Side-chain replacements in a minibinder against an Actinomycetes site-specific integrase

Target, a site-specific integrase from Actinomycetes (possibly a single domain of it): MHDKRDEAVQVLIEEFLTSRATRKPSPHTQAAYRRDLVAVAALAAELATPPLPLDALSIEALSPRLMRAAFARFAADRAAASVGRAWSTWNGFFSFLVAEQVVAGNPMPAVGRPRAPLPVPKPLRGEDTPERL

Starting minibinder, 66 residues: MSKKLKAAIEELEDFVDDFKEMLVKNPDRLDSNYEAVLEEFDLTDEEKAEFKAAKEKLKAKLKAQQ

In silico complex, binder last:
Amino acid sequence: MHDKRDEAVQVLIEEFLTSRATRKPSPHTQAAYRRDLVAVAALAAELATPPLPLDALSIEALSPRLMRAAFARFAADRAAASVGRAWSTWNGFFSFLVAEQVVAGNPMPAVGRPRAPLPVPKPLRGEDTPERL
Amino acid sequence: MSKKLKAAIEELEDFVDDFKEMLVKNPDRLDSNYEAVLEEFDLTDEEKAEFKAAKEKLKAKLKAQQ
């Protein structure tokens, strides 16, 4: 029985990924989930009051307000599709936490999907304009 | 089927398996994952067409379960 599961977000992320590993998903799938979970969690830790290192961020700190702020920051330099995938992964993560009784509710519906990002004034070249064949 | 194309399709299928309940309610959310996976792999134009066809089949199955 684990009644201390309200501790670090990083520990809970690994528990979520372990719960998915029993379906034997591809390594690409697990890497994508971890990448999206860790990237937004790191931003939430930076945006916490006071700012925290990621390994000190508890799940209790992830209010709807903090999650909205983290996703807004995450969306600032990423394509809408990448943000949408991250939202879906986080929604699944919180659903897992509700099922495990780590949290009382899933805040992701209140976060919503971010709107399409505004055009950046002068993005770096290369990755934004791939060559056509 | 190339290795890259197979990996891309598997990632999308895994996502459907993991989040089926959400996707049945909102099948268009699969499009975000499709676009994100497409950016992860350097697919040829033929492979992109096959990947799109696989996504459309998955989306149709989700809509049929509504």

The site was mostly helical. It took in target F16, R20 and R23, a stretch from H28 to R35, and another from A81 to G92, with loop residues P25, S26 and R113 to P117 alongside. The binder's first helix lay across the site from target H28 to G92, while its second faced mainly target A81 to W87. All structures were models, and every effect on binding described here was judged by computation from a predicted interface, not by experiment. Each mutant was built on the running best and compared with it, beginning with the starting design.

N33Q was a poorer predicted binder than the starting design and was not kept. Binder N33, in the second helix, rested against target R85, and glutamine did the same. The replacement moved the amide one carbon further out without finding a new partner. A more flexible side chain may cost more to hold in place, but the contacts themselves did not explain the loss.

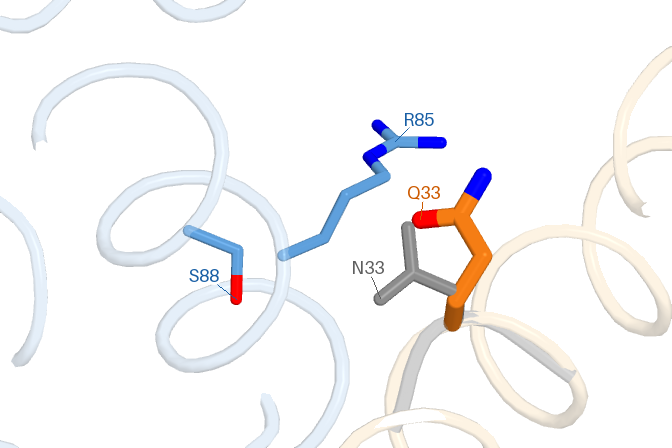
N33Q near target R85 and S88, with the old side chain in gray, the new one in orange and the target's residues in blue. In every panel, a dashed line is a polar contact in that particular model; the text follows the consensus of the predictions, so the two can differ.

E11M gave a large predicted gain and became the running best. In the first helix, binder E11 had lain against target H28 and T29 and formed a salt bridge with target R85. Methionine gave up the bridge but stayed against H28 and T29. A flexible, nonpolar side chain probably suited this patch because it could cover the histidine ring and threonine methyl without drawing a charged group out of water.

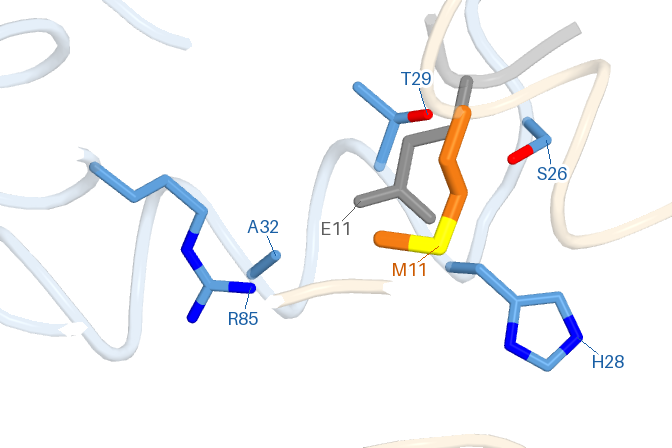
E11M with target S26, H28, T29, A32 and R85.

M22F was computed to be unfavorable, so methionine stayed. Binder M22, further along the first helix, touched target S88. Phenylalanine met target W87 and R113 instead, the binder repositioned, and binder R29 gained a hydrogen bond to the backbone of target P114. Tryptophan and arginine are usually good neighbors for an aromatic ring, but here reaching them apparently did not repay the change in fit.

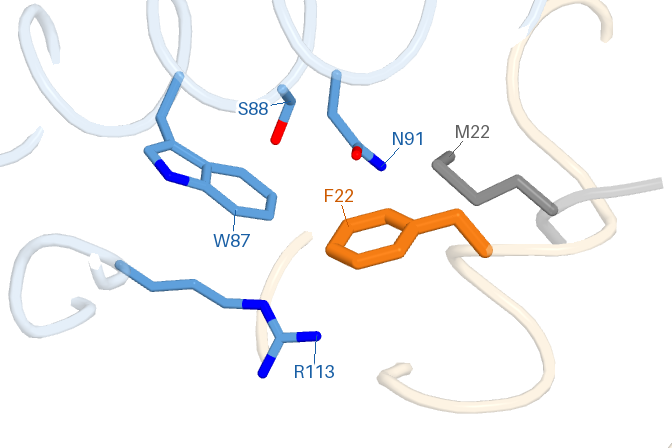
M22F with target W87, S88, N91 and R113.

With M11Q, the design was predicted to bind much more weakly, and M11 was retained. Glutamine kept the contact with target T29 but lost target H28. The binder also moved, and its E35 left target A81. Glutamine is close to methionine in length and is also uncharged, so the earlier gain seemed to depend on nonpolar character rather than just on removing the glutamate's charge.

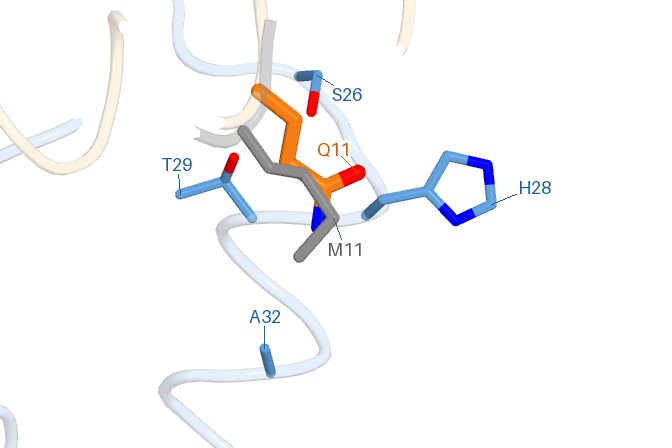
M11Q with target S26, H28, T29 and A32.

D18N brought a large predicted loss and was discarded. Binder D18, in the first helix, sat against target R20 and Y33, with a hydrogen bond to Y33 and a salt bridge to target R23. The mutant could not be placed reliably on the target, so its contacts were unknown. Since asparagine has nearly the shape of aspartate, the negative charge beside these arginines was probably what mattered.

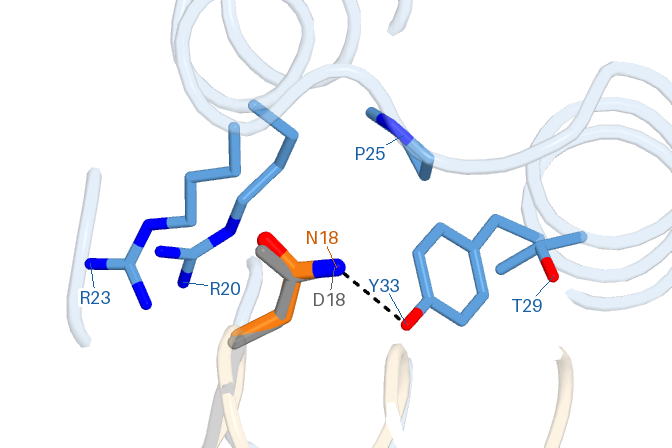
D18N with target R20, R23, P25, T29 and Y33.

D18S was also a much poorer predicted binder, leaving aspartate in place. Serine still touched target Y33 and hydrogen-bonded to it, but the contact with target R20 and the bridge to target R23 disappeared, and the binder settled differently. Satisfying the tyrosine hydroxyl did not appear to be enough without an acid for the arginines.

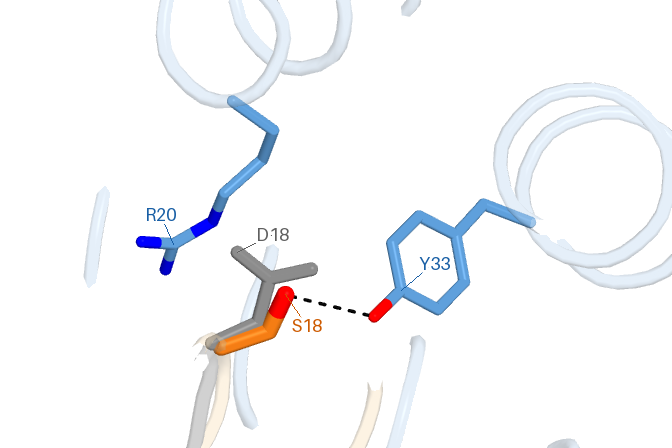
D18S with target R20 and Y33, the old binder overlaid on the new pose.

A36Y was computed to be strongly unfavorable and was dropped. Binder A36, in the second helix, lay against target R85. Tyrosine kept that contact, reached target A32 and hydrogen-bonded to target R35, but the binder changed position. Its D14, F15 and D18 gained interactions, while its F15 and M22 left target S88 and its F19 left target F16. The bulky ring probably won its local contacts at the expense of the first helix's nonpolar fit.

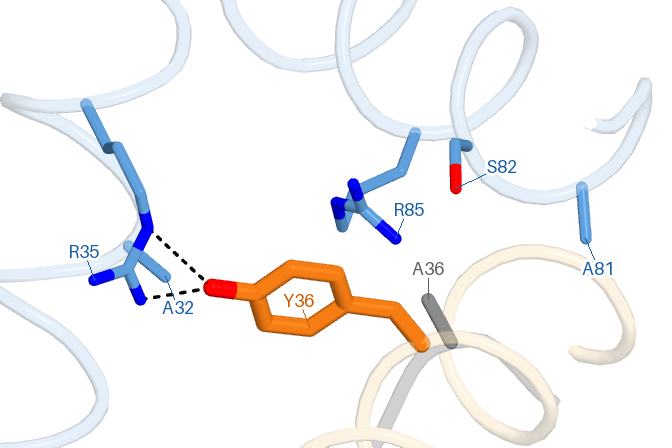
A36Y with target A32, R35, A81, S82 and R85.

F19Y produced a large predicted loss, and phenylalanine was kept. Binder F19, in the first helix, nestled among target F16, Y33 and G92, whereas tyrosine touched only target S88. As the binder moved, its F15 traded target S88 for Y33 and R85, its M22 lost S88, and its R29 lost target W87. The largely nonpolar recess likely had neither room nor a suitable partner for the added hydroxyl.

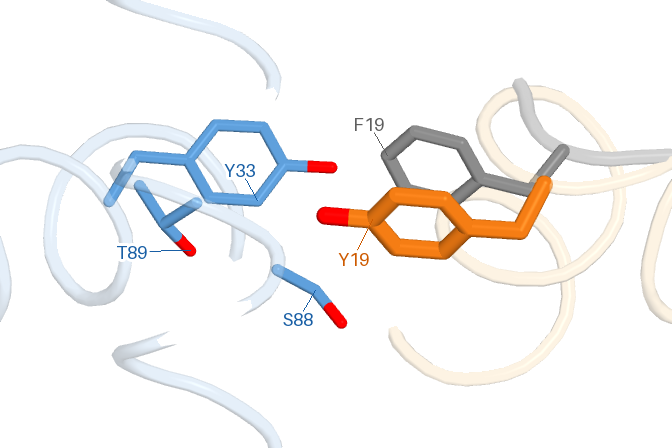
F19Y with target Y33, S88 and T89, the old binder superimposed on the new pose.

N33H was a better predicted binder and joined E11M in the running best. Like asparagine, histidine rested against target R85, but it also formed a hydrogen bond with it. Elsewhere, binder F15 gained contact with R85, and binder D18 added a salt bridge to target R20. A neutral imidazole can accept a hydrogen bond from arginine while presenting a flat surface, and its rigid geometry may have allowed a pairing that neither asparagine nor glutamine achieved.

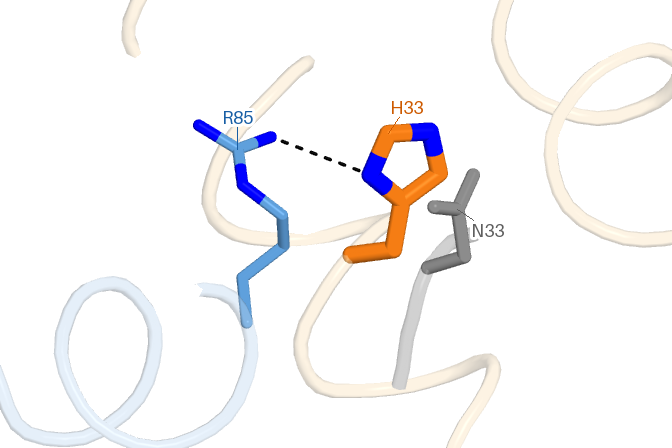
N33H beside target R85.

D17E left predicted binding about the same and was not adopted. Binder D17, in the first helix, only grazed target R23. The longer glutamate made fuller contact with it, though without a salt bridge, and binder D18 lost its bridge to target R20. These changes may have offset each other, or neither may have mattered much.

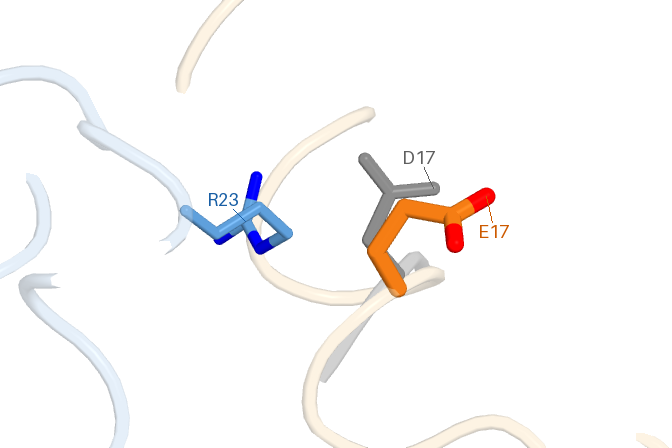
D17E beside target R23.

F19Y, now made on the design carrying H33, was again predicted to bind far more weakly and was set aside. Tyrosine once more exchanged target F16, Y33 and G92 for S88. The displaced binder made new contacts through its F15 and A36, but its F15 and M22 left target S88 and its R29 left target W87. Histidine at position 33 evidently did not make the hydroxyl easier to accommodate.

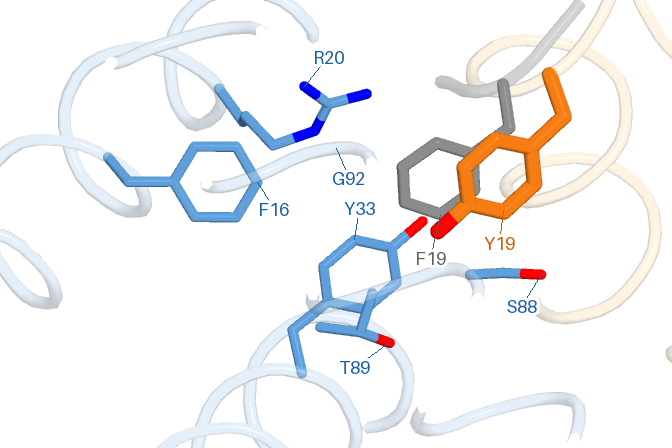
F19Y with target F16, R20, Y33, S88, T89 and G92.

E10L made no appreciable difference to predicted binding, so the running best stood. Binder E10, in the first helix, was only loosely in touch with target S26 and T29. Leucine settled against S26, while binder E40 lost its salt bridge to target R85. Unlike its neighbor at position 11, this position seemed too peripheral to profit from a nonpolar side chain.

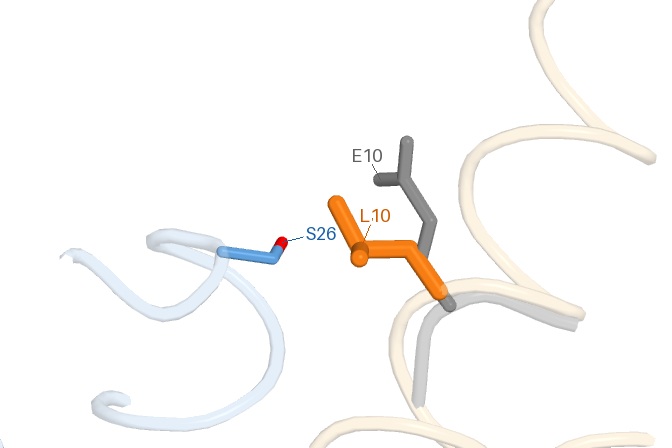
E10L beside target S26.

For D14S the result was a large predicted loss, and aspartate was retained. Binder D14, in the first helix, touched target P25 and T29 and hydrogen-bonded to T29 and the backbone of target S26. Serine kept only a simple contact with T29. The binder's F15 contact and H33 hydrogen bond with target R85 also went, as did its D18 bridge to target R20. A carboxylate is a good acceptor for backbone NH and hydroxyl groups where a loop enters a helix, and serine was probably too short to substitute.

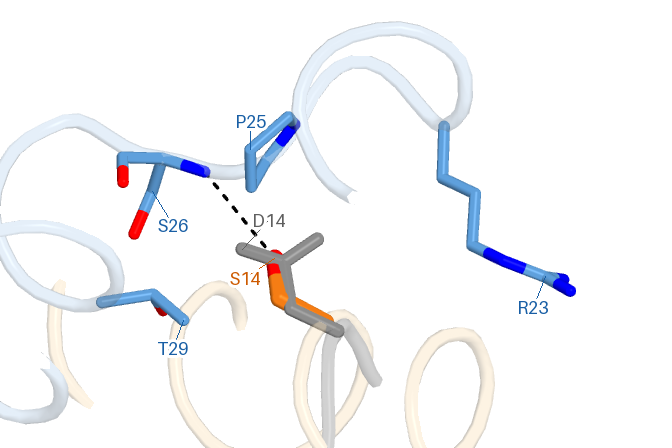
D14S with target R23, P25, S26 and T29.

A7R was a far poorer predicted binder and was not carried forward. Binder A7, early in the first helix, just brushed target H28. Arginine lay against that histidine and hydrogen-bonded to it, but binder F41, in a loop, lost its own contact with H28. Binder F15 also left target R85, and binder H33 lost its hydrogen bond there. The long, charged side chain may have crowded out interactions worth more than the one it added.

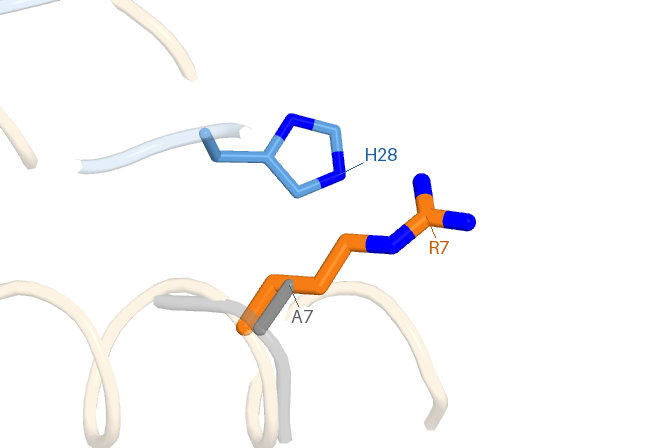
A7R beside target H28.

D14E was computed to be roughly neutral, and D14 stayed. Glutamate touched target S26 and T29 and preserved the hydrogen bond to T29, though not the P25 contact or the bond to the S26 backbone. Binder F15 gained target Y33, binder S32 gained target R85, and binder R29 was no longer close to the like-charged target R113. Taken with the serine result, this suggested that a carboxylate able to reach T29 mattered more than its exact length.

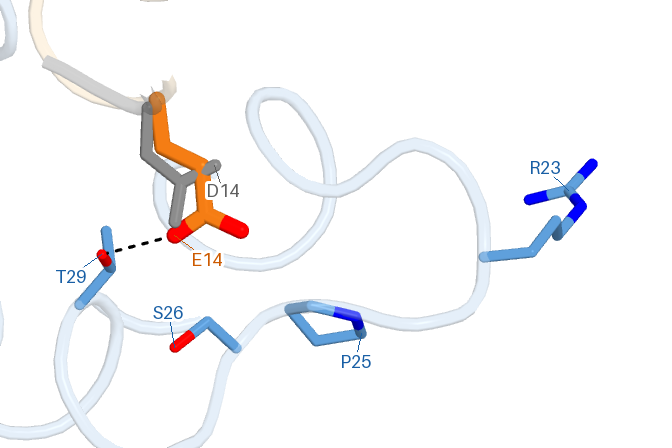
D14E with target R23, P25, S26 and T29.

F19W was computed to be highly unfavorable, so F19 remained. Tryptophan still met target Y33 and G92 but no longer target F16. Binder M22 lost target S88, and binder H33 lost its hydrogen bond to target R85. Both tyrosine and tryptophan add bulk and a polar group, and both lost F16, which pointed to a recess closely matched to a plain phenyl ring.

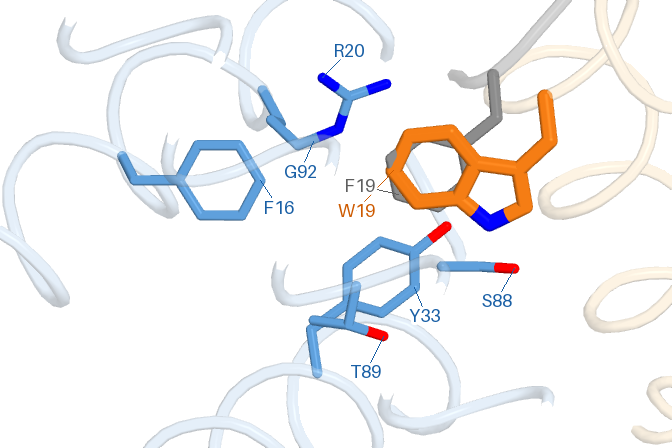
F19W with target F16, R20, Y33, S88, T89 and G92.

D18S, repeated in the presence of H33, gave another large predicted loss and was dropped. In this background binder D18 formed salt bridges with both target R20 and R23. Serine kept only the contact and hydrogen bond with target Y33. This time the binder stayed in place, which strengthened the inference that losing the charge pairing was itself costly.

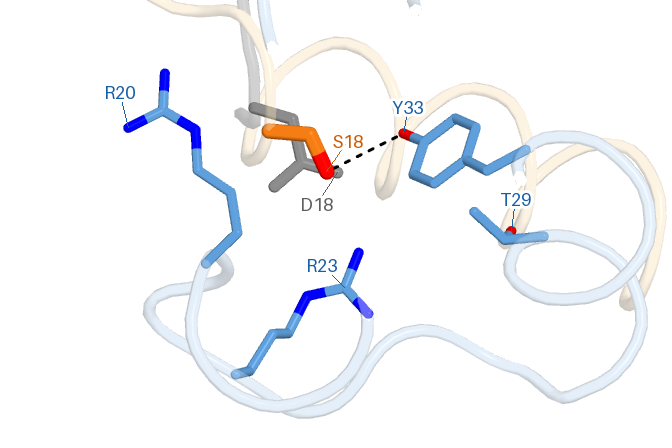
D18S with target R20, R23, T29 and Y33.

With S32F, the design was predicted to bind much more weakly, and serine was kept. Binder S32, in the second helix, lay against target G84. Phenylalanine spread across target A80, A81 and G84 and the loop from P114 to P117. Meanwhile binder F19 left target F16 and G92 for S88, and binder F15 left S88 for target T29 and Y33. The broader contact likely came at the price of unseating these rings on the first helix.

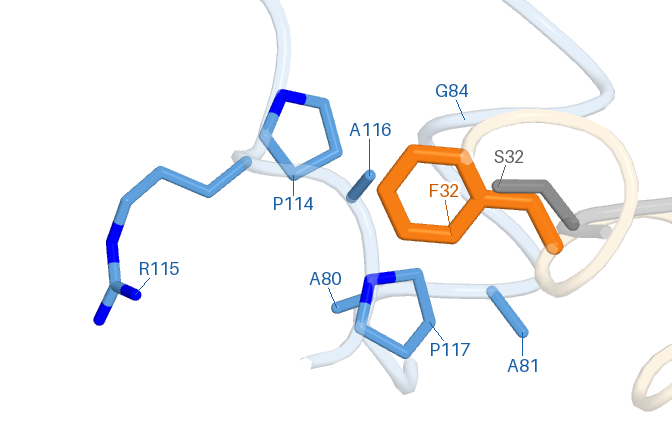
S32F with target A80, A81, G84, P114, R115, A116 and P117.

E35L had essentially no predicted effect and was not taken up. Binder E35, in the second helix, touched target A81, as did leucine, while binder D18 lost its bridge to target R20. Both an acidic and a nonpolar side chain seemed acceptable against this small alanine surface.

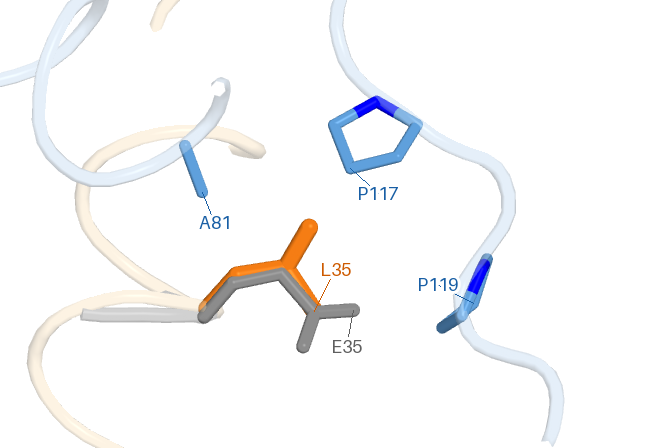
E35L with target A81, P117 and P119.

The best design overall was E11M+N33H, a far better predicted binder than the starting design, with a confidently modelled interface: MSKKLKAAIEMLEDFVDDFKEMLVKNPDRLDSHYEAVLEEFDLTDEEKAEFKAAKEKLKAKLKAQQ

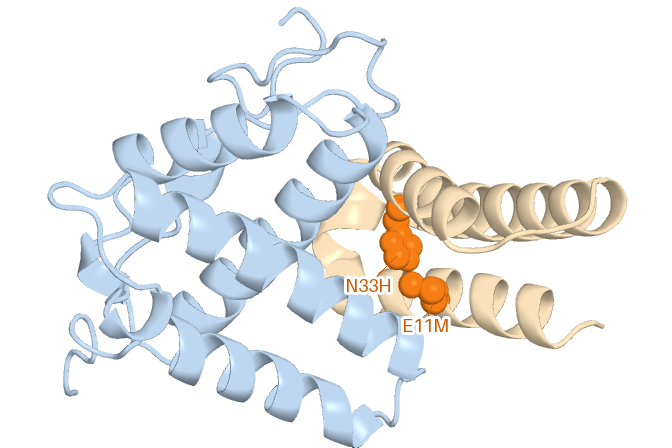
The whole final complex, with the target in pale blue, the binder in pale orange and the replaced side chains M11 and H33 as orange spheres.

The predictions favored an interface carried mainly by the binder's first helix. They called for nonpolar methionine at binder position 11 against target H28 and T29, and an acid of either length at 14 to hydrogen-bond with target T29. At 18 they favored aspartate among target R20, R23 and Y33, and at 19 phenylalanine against target F16, Y33 and G92. Methionine was preferred to phenylalanine at 22, beside target S88. On the second helix, histidine at 33 was the best partner tried for target R85. Binder positions 10, 17 and 35 tolerated the replacements tested, with no predicted benefit.

The predictions argued against a polar side chain at binder position 11, removing the acid at 14 or 18, and a larger or more polar ring at 19. They also favored keeping positions 7, 32 and 36 small, since the bulky side chains tried there made new contacts with the target while disturbing existing ones, each at a large predicted cost.